# Shaping a minibinder against an Xre-family antitoxin

Our target is the Xre-family antitoxin component of a toxin-antitoxin system. The site we are looking at combines strands and loops near the start of its chain with parts of its helices.

Here is the target: MKTKFAVTVTNKQYLTPLDELRNFKDWLNTDNYVEIGKMLNVSANKANRLYNEEDLPDKNVLTRMRKLMEEVE

And here is our starting design, a helical minibinder of 89 residues: SRKMAKLRKIAKDLIEKLRGKLPEEIRKALEAIVEAMKSAKSADEAEELAAFVLNVIHFATENGEIKEDEELDREYDEAEAKIKAVRDQ

All the structures and binding outcomes you will meet come from computation, and none has been measured. Each mutant is built on the current lead, the best design so far, and compared with it. Substitutions are always in the binder.

## 1. G20P

We begin with Gly20 in helix 1. The starting design has no reliable placement on the target, so we can assign this residue no partners. With proline, computed binding is essentially unchanged. Pro20 makes no lasting contact with the target, and we keep the starting design.

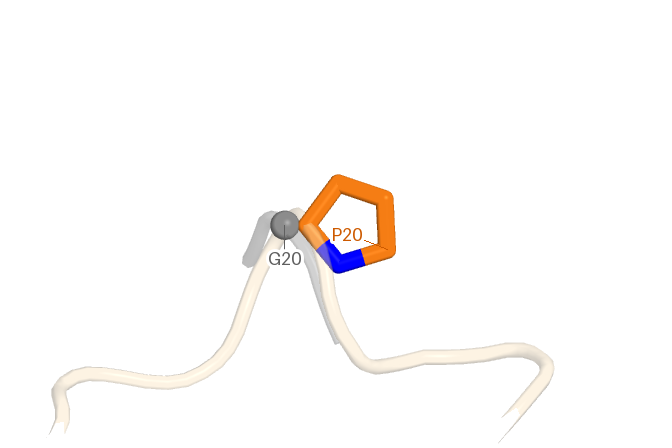
G20P, with no target residue near enough to draw; in the close-ups, the old side chain is gray, the new one orange and target residues blue. These views use one predicted model apiece and draw its polar contacts as dashes; a bond that most other predictions lack is treated as absent in the text.

## 2. F52L

Phe52 sits in helix 3, likewise without assignable partners. This mutant is predicted to bind more tightly and becomes the current lead. We now have a defined complex, with Leu52 nestled against the target's Phe5, Val7, Tyr14, Leu15 and Thr16. A flexible, branched hydrocarbon probably fits this largely nonpolar patch better than a rigid ring.

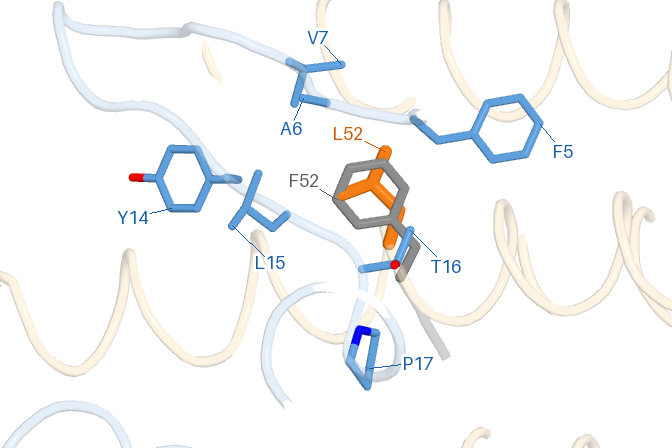
F52L among target residues including Phe5, Val7, Tyr14, Leu15 and Thr16.

## 3. E25D+N55Q

Glu25, in helix 2, rests against the target's Thr10. Asn55, in helix 3, hydrogen-bonds to the backbone of target Leu15 and touches Pro17. Computed binding goes down, and we drop the pair.

Gln55 keeps those contacts and adds target Thr16, but the shorter Asp25 only grazes Val9 and Thr10, and binder Ile33 loses target Val7. Helix 2 may be less well seated, though we cannot separate the two substitutions.

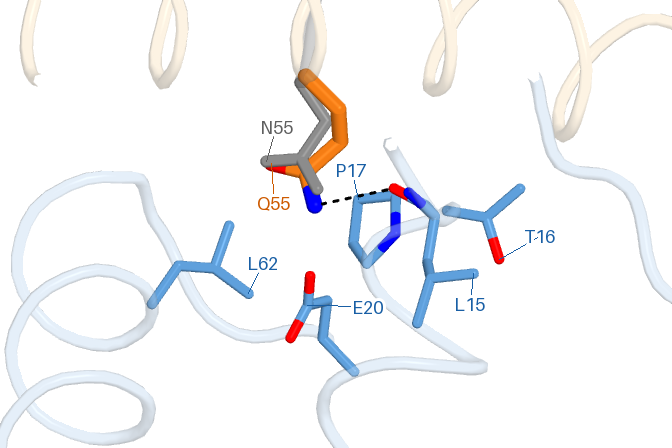
N55Q near target Leu15, Thr16, Pro17 and Glu20.

## 4. L52H

Back to Leu52, which lies among the target's Phe5, Val7, Tyr14, Leu15 and Thr16. Histidine brings a predicted loss, so leucine stays. The model can no longer place the binder with confidence. Histidine is polar and, like the original phenylalanine, a flat ring, so both chemistry and shape may be at fault.

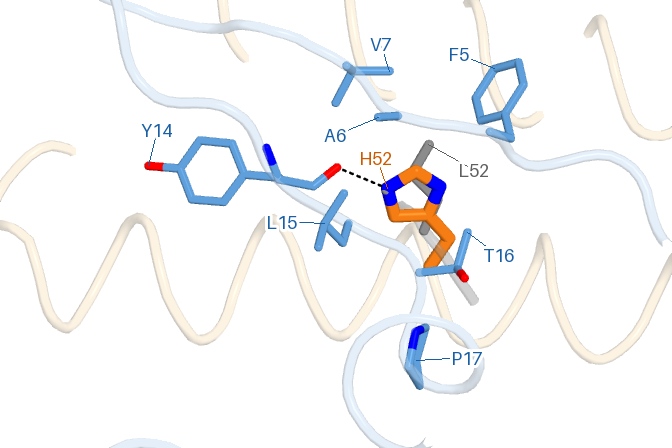
L52H beside target Phe5, Val7, Tyr14, Leu15 and Thr16.

## 5. A36Q

Ala36, in helix 2, has no regular partner on the target. With glutamine, computed binding goes up, and this is our new lead. The longer side chain just brushes the target's Phe5. It may help cover the edge of that ring, but so faint a contact hardly explains the result.

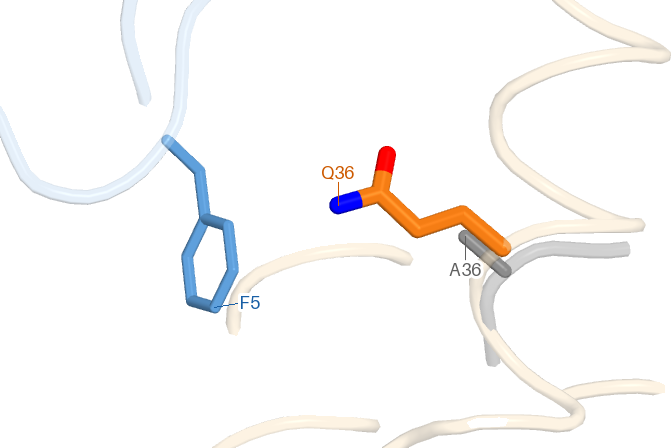
A36Q with target Phe5.

## 6. H58W+Y76Q

His58, in helix 3, leans on the target's Lys59 and hydrogen-bonds to its backbone and to Thr63. Tyr76, in helix 4, lies against the same lysine. The predicted loss is large, and we discard both substitutions.

Trp58 touches target Lys59 and Leu62 but makes neither hydrogen bond, while Gln76 falls out of contact. Losing the polar anchoring, the aromatic cover over the lysine, or both could be responsible.

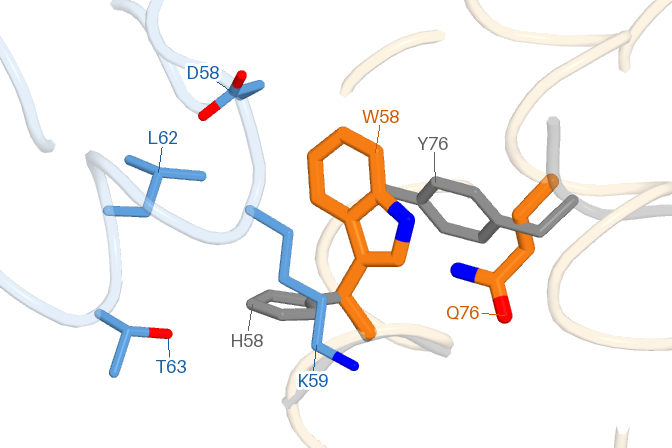
H58W+Y76Q near target Lys59, Leu62 and Thr63.

## 7. F59H+I83R

The binder's Phe59, in helix 3, contacts target Tyr14, Leu62, Thr63 and Arg66. Ile83, in helix 4, has no consistent target contact. Together, the substitutions give a predicted gain and are carried forward.

His59 retains Tyr14 and Arg66, and Arg83 stays off the interface. Around them, binder Ile26 meets target Val9, Glu48 forms a salt bridge with Lys2, and Asn55 hydrogen-bonds to Arg66. Meanwhile binder Leu52 loses Val7 and Tyr14, and His58 loses its backbone hydrogen bond. A smaller, more polar ring may let the helix settle differently, but Arg83 could also contribute.

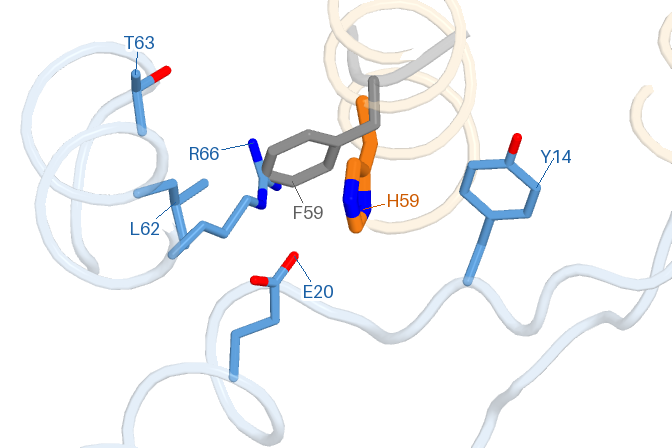
F59H surrounded by target Tyr14, Glu20, Leu62, Thr63 and Arg66.

## 8. A29F+H59V

Ala29, in helix 2, touches the target's Val9, and His59 sits against its Tyr14 and Arg66. Computed binding goes down sharply, so the lead stands. No dependable binding arrangement remains. Phenylalanine may crowd the target strand, and valine may be too short to replace histidine; this mutant cannot tell us which matters.

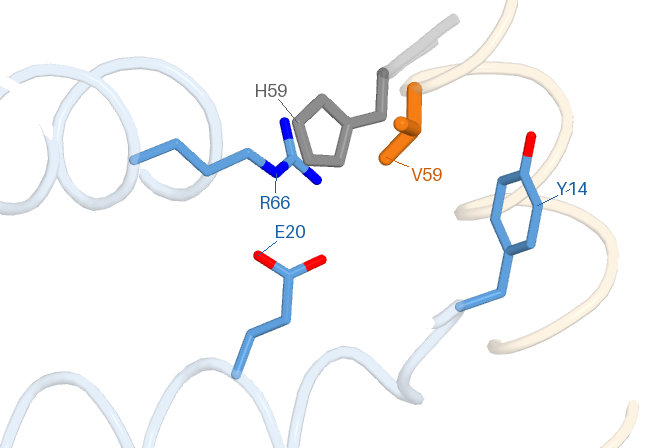
H59V with target Tyr14, Glu20 and Arg66.

## 9. A29P+L49M

Again we change Ala29, next to target Val9, now along with Leu49, which contacts target Phe5 from helix 3. The mutant is predicted to bind more weakly and is set aside.

Met49 keeps Phe5, while Pro29 trades Val9 for Val7. Binder Leu52 and Val56 also reach Val7 and Asn63 hydrogen-bonds to Tyr14, but Glu48 loses its salt bridge. Proline may distort helix 2, although methionine could share the blame.

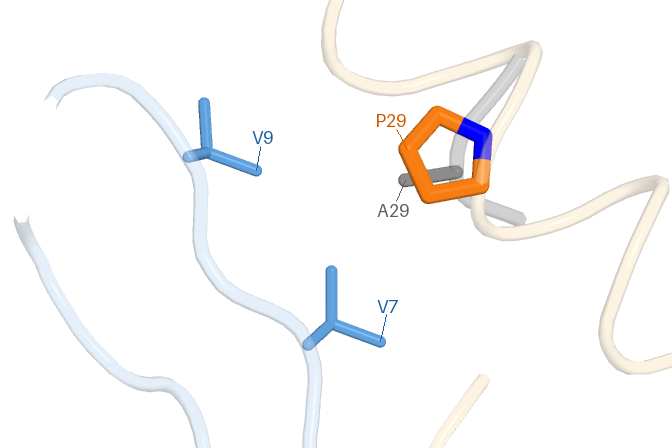
A29P beside target Val7 and Val9.

## 10. L49A

Now we change Leu49 alone, where it meets the target's Phe5. Computed binding goes down, and we keep leucine. Ala49 still touches the ring, and binder His59 picks up target Lys12, but Glu45 loses Phe5 and Ala29 loses Val9. Leucine's bulk probably helps hold the neighboring side chains against the target.

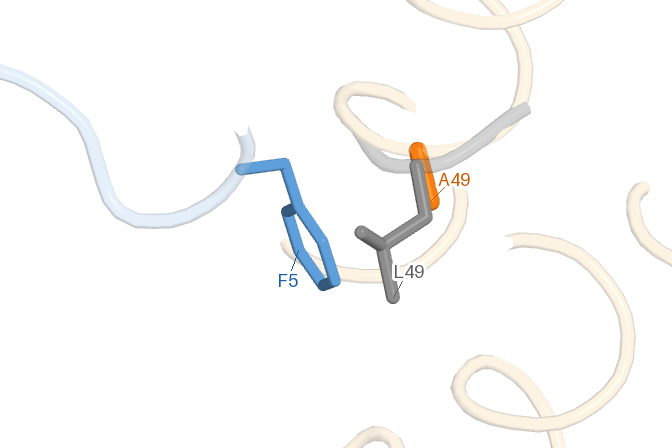
L49A next to target Phe5.

## 11. E45W+D77E

Glu45, in helix 3, lies against the target's Phe5, and Asp77, in helix 4, forms a salt bridge with its Lys59. This pair is predicted to bind much more weakly, and we leave it behind.

Both interactions survive, and binder Gln36 even closes in on Phe5. However, binder Ala29, Glu48 and Leu52 lose target Val9, Phe5 and Ala6, respectively. The large tryptophan may displace its neighbors, though we cannot rule out Glu77.

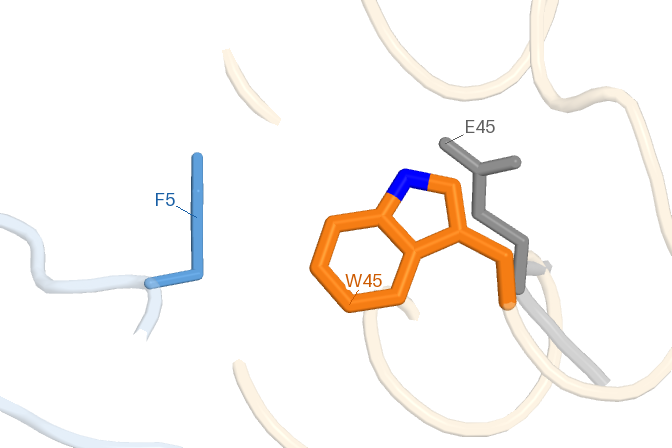
E45W alongside target Phe5.

## 12. E25I

Glu25 rests on the target's Thr10. Isoleucine produces a large predicted loss and is not kept. It touches both Val9 and Thr10, yet binder Ala29 loses Val9. Like aspartate earlier, it is shorter than glutamate, so a long, flexible side chain may suit this edge. The contacts alone do not account for the size of the drop.

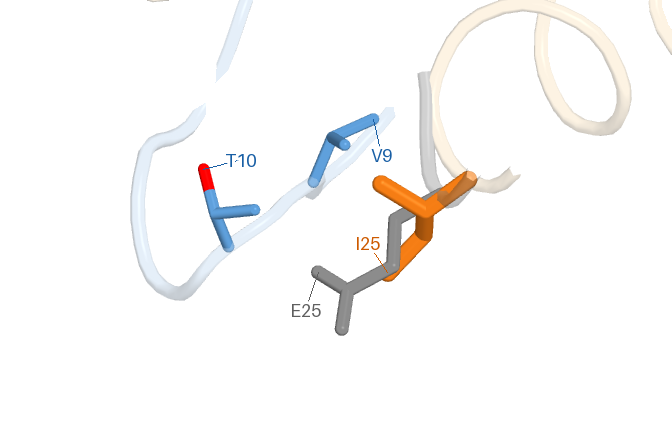
E25I with target Val9 and Thr10.

## 13. A29K

Here Ala29, the neighbor of target Val9, changes on its own. Computed binding goes down steeply, and alanine stays. The binder has no trustworthy position on the target. Together with the phenylalanine and proline mutants, this suggests a tight space that favors a small, helix-friendly residue.

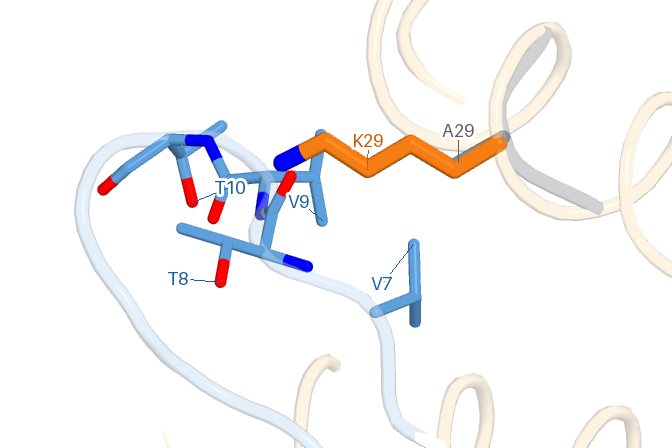
A29K laid onto the earlier design's pose, near target Val7, Thr8, Val9 and Thr10.

## 14. E45V

We return to Glu45, beside the target's Phe5. With valine, the design is predicted to bind far more weakly, so we retain glutamate. Again the model finds no convincing complex. Neither valine nor tryptophan has helped here, perhaps because glutamate can lay its methylene groups against the ring while keeping its charge in water.

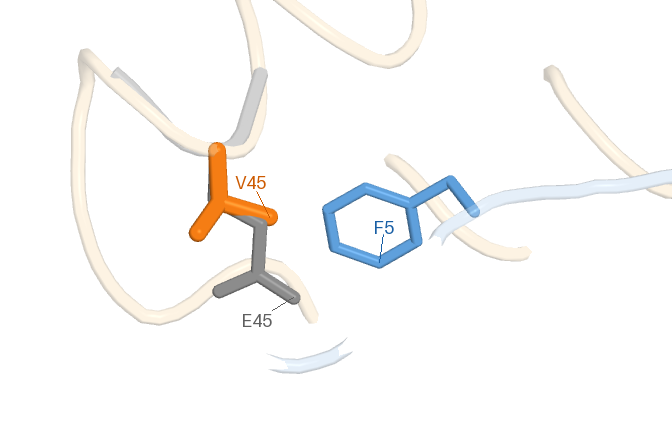
E45V laid onto the earlier design's pose, beside target Phe5.

## 15. A51L

Ala51, in helix 3, touches the target's Pro17. Leucine gives a predicted gain, and the mutant takes over as the current lead. Leu51 has the same partner and probably covers more of its nonpolar ring. The gain comes even though binder Glu48 loses its salt bridge to target Lys2, suggesting that this bridge is dispensable.

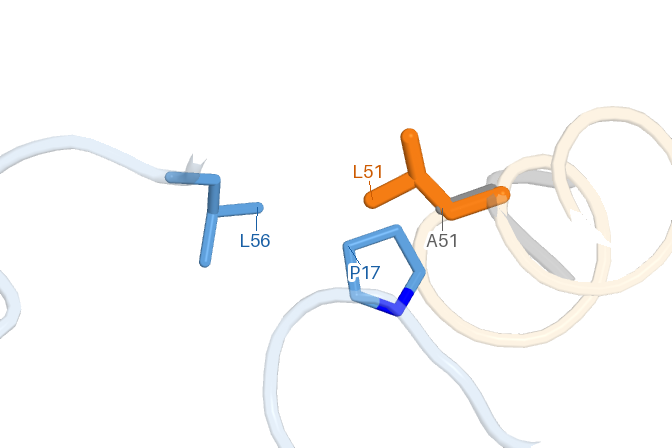
A51L near target Pro17 and Leu56.

## 16. E62S

Glu62, in helix 3, sits against the target's Thr63, hydrogen-bonds to it, and forms a salt bridge with Arg66. With serine, computed binding goes down a long way, and the lead is unchanged.

Ser62 only skims those residues, and binder Asn55 loses its hydrogen bond to Arg66. Binder His59 gains a hydrogen bond to target Glu20 and the Glu48 salt bridge returns, but these evidently do not compensate. The arginine appears to need an acidic partner.

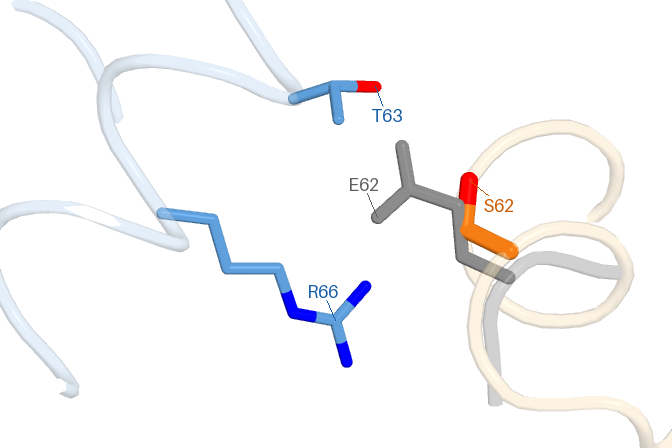
E62S facing target Thr63 and Arg66.

## 17. H58L+H59V

In the current lead, His58 contacts the target's Lys59, and His59 contacts its Tyr14 and Arg66. The outcome is a predicted loss, so both histidines remain.

Leu58 touches target Lys59 and Leu62, while Val59 keeps only Tyr14. Binder Leu52 regains Val7 and Tyr14, but Ile26 loses Val9. Purely hydrocarbon side chains may be a poor match for this polar stretch of target helix, though neither substitution is tested alone.

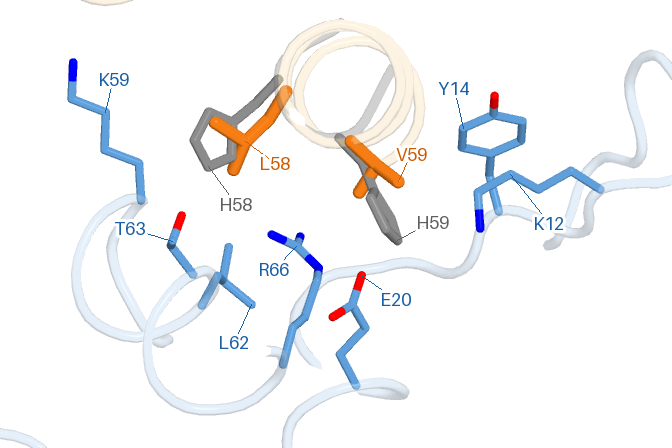
H58L+H59V near target Tyr14, Lys59, Leu62, Thr63 and Arg66.

## 18. E62D+E65T

Glu62 holds the target's Thr63 and Arg66, while Glu65, in a binder loop, lightly brushes target Thr10 and Tyr14. This mutant is predicted to bind more tightly, and we adopt it.

Asp62 preserves the hydrogen bond and salt bridge that serine lost. Thr65 makes glancing contact with target Lys12 and Tyr14, and binder Asn63 gains a hydrogen bond to Tyr14. The shorter acid, the altered loop or both may allow a closer fit.

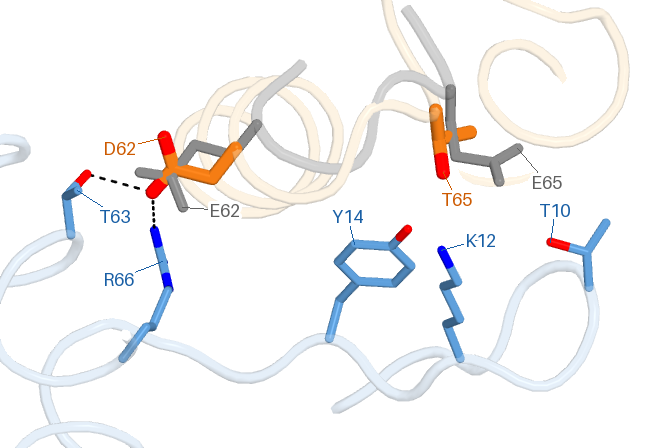
E62D+E65T with target Thr10, Lys12, Tyr14, Thr63 and Arg66.

## 19. L51F

Leu51 lies against the target's Pro17. Phenylalanine causes a large predicted loss, and leucine stays. Phe51 keeps Pro17 and also reaches target Leu56, so the contacts offer no clear explanation. Since leucine improves on alanine, there seems to be room for moderate bulk, but perhaps not for a rigid ring.

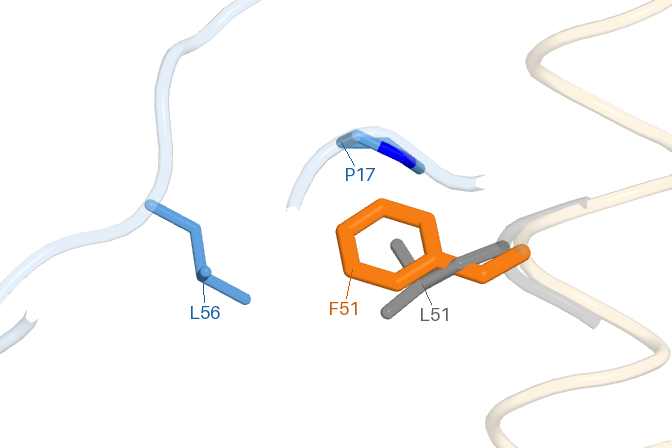
L51F beside target Pro17 and Leu56.

## What this target wants from a binder

Our best design is mutant 18, which carries A36Q+A51L+F52L+F59H+E62D+E65T+I83R. It is predicted to bind far more tightly than the starting design, with a confidently modelled interface.

Its sequence is: SRKMAKLRKIAKDLIEKLRGKLPEEIRKALEAIVEQMKSAKSADEAEELALLVLNVIHHATDNGTIKEDEELDREYDEAEAKRKAVRDQ

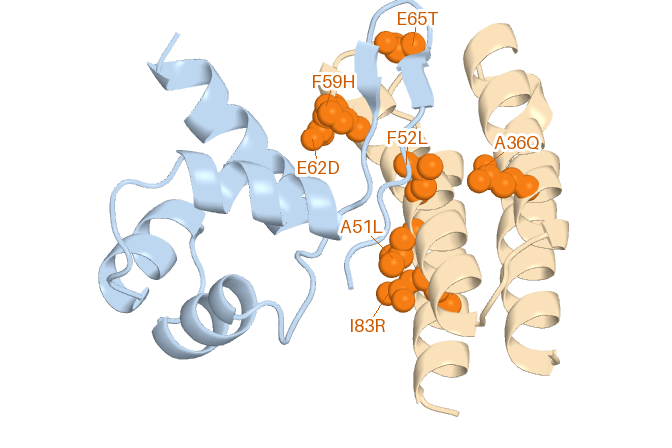
The final complex, with the target pale blue, the binder pale orange and side chains that differ from the start shown as orange spheres.

Helix 3 carries most of the interface. On its nonpolar side, the predictions favor leucine in three places: binder position 52 against target Phe5, Ala6, Leu15 and Thr16, position 49 against Phe5, and position 51 against Pro17. The binder's Glu45 and Glu48 also flank Phe5.

Further along, they favor polar side chains. Binder Asn55 hydrogen-bonds to the target's Leu15 backbone, Glu20 and Arg66. Histidines at 58 and 59 and an acid at 62 engage the target helix around Thr63 and Arg66, while binder Val56, His59, Ala60 and Asn63 gather around target Tyr14.

The neighboring helices add support. In helix 2, Glu25, Ile26 and Ile33 meet the target's Thr10, Val9 and Val7, with a small alanine preferred at 29 and glutamine at 36. In helix 4, Tyr76 and Asp77 hold target Lys59. Several of these preferences rest on paired substitutions or on modelled contacts alone, and are less certain.

Finally, the predictions argue against rings at binder positions 51 and 52, bulk at 29, shrinking Leu49, hydrophobic replacements for Glu25 or Glu45, and removing the charge at 62.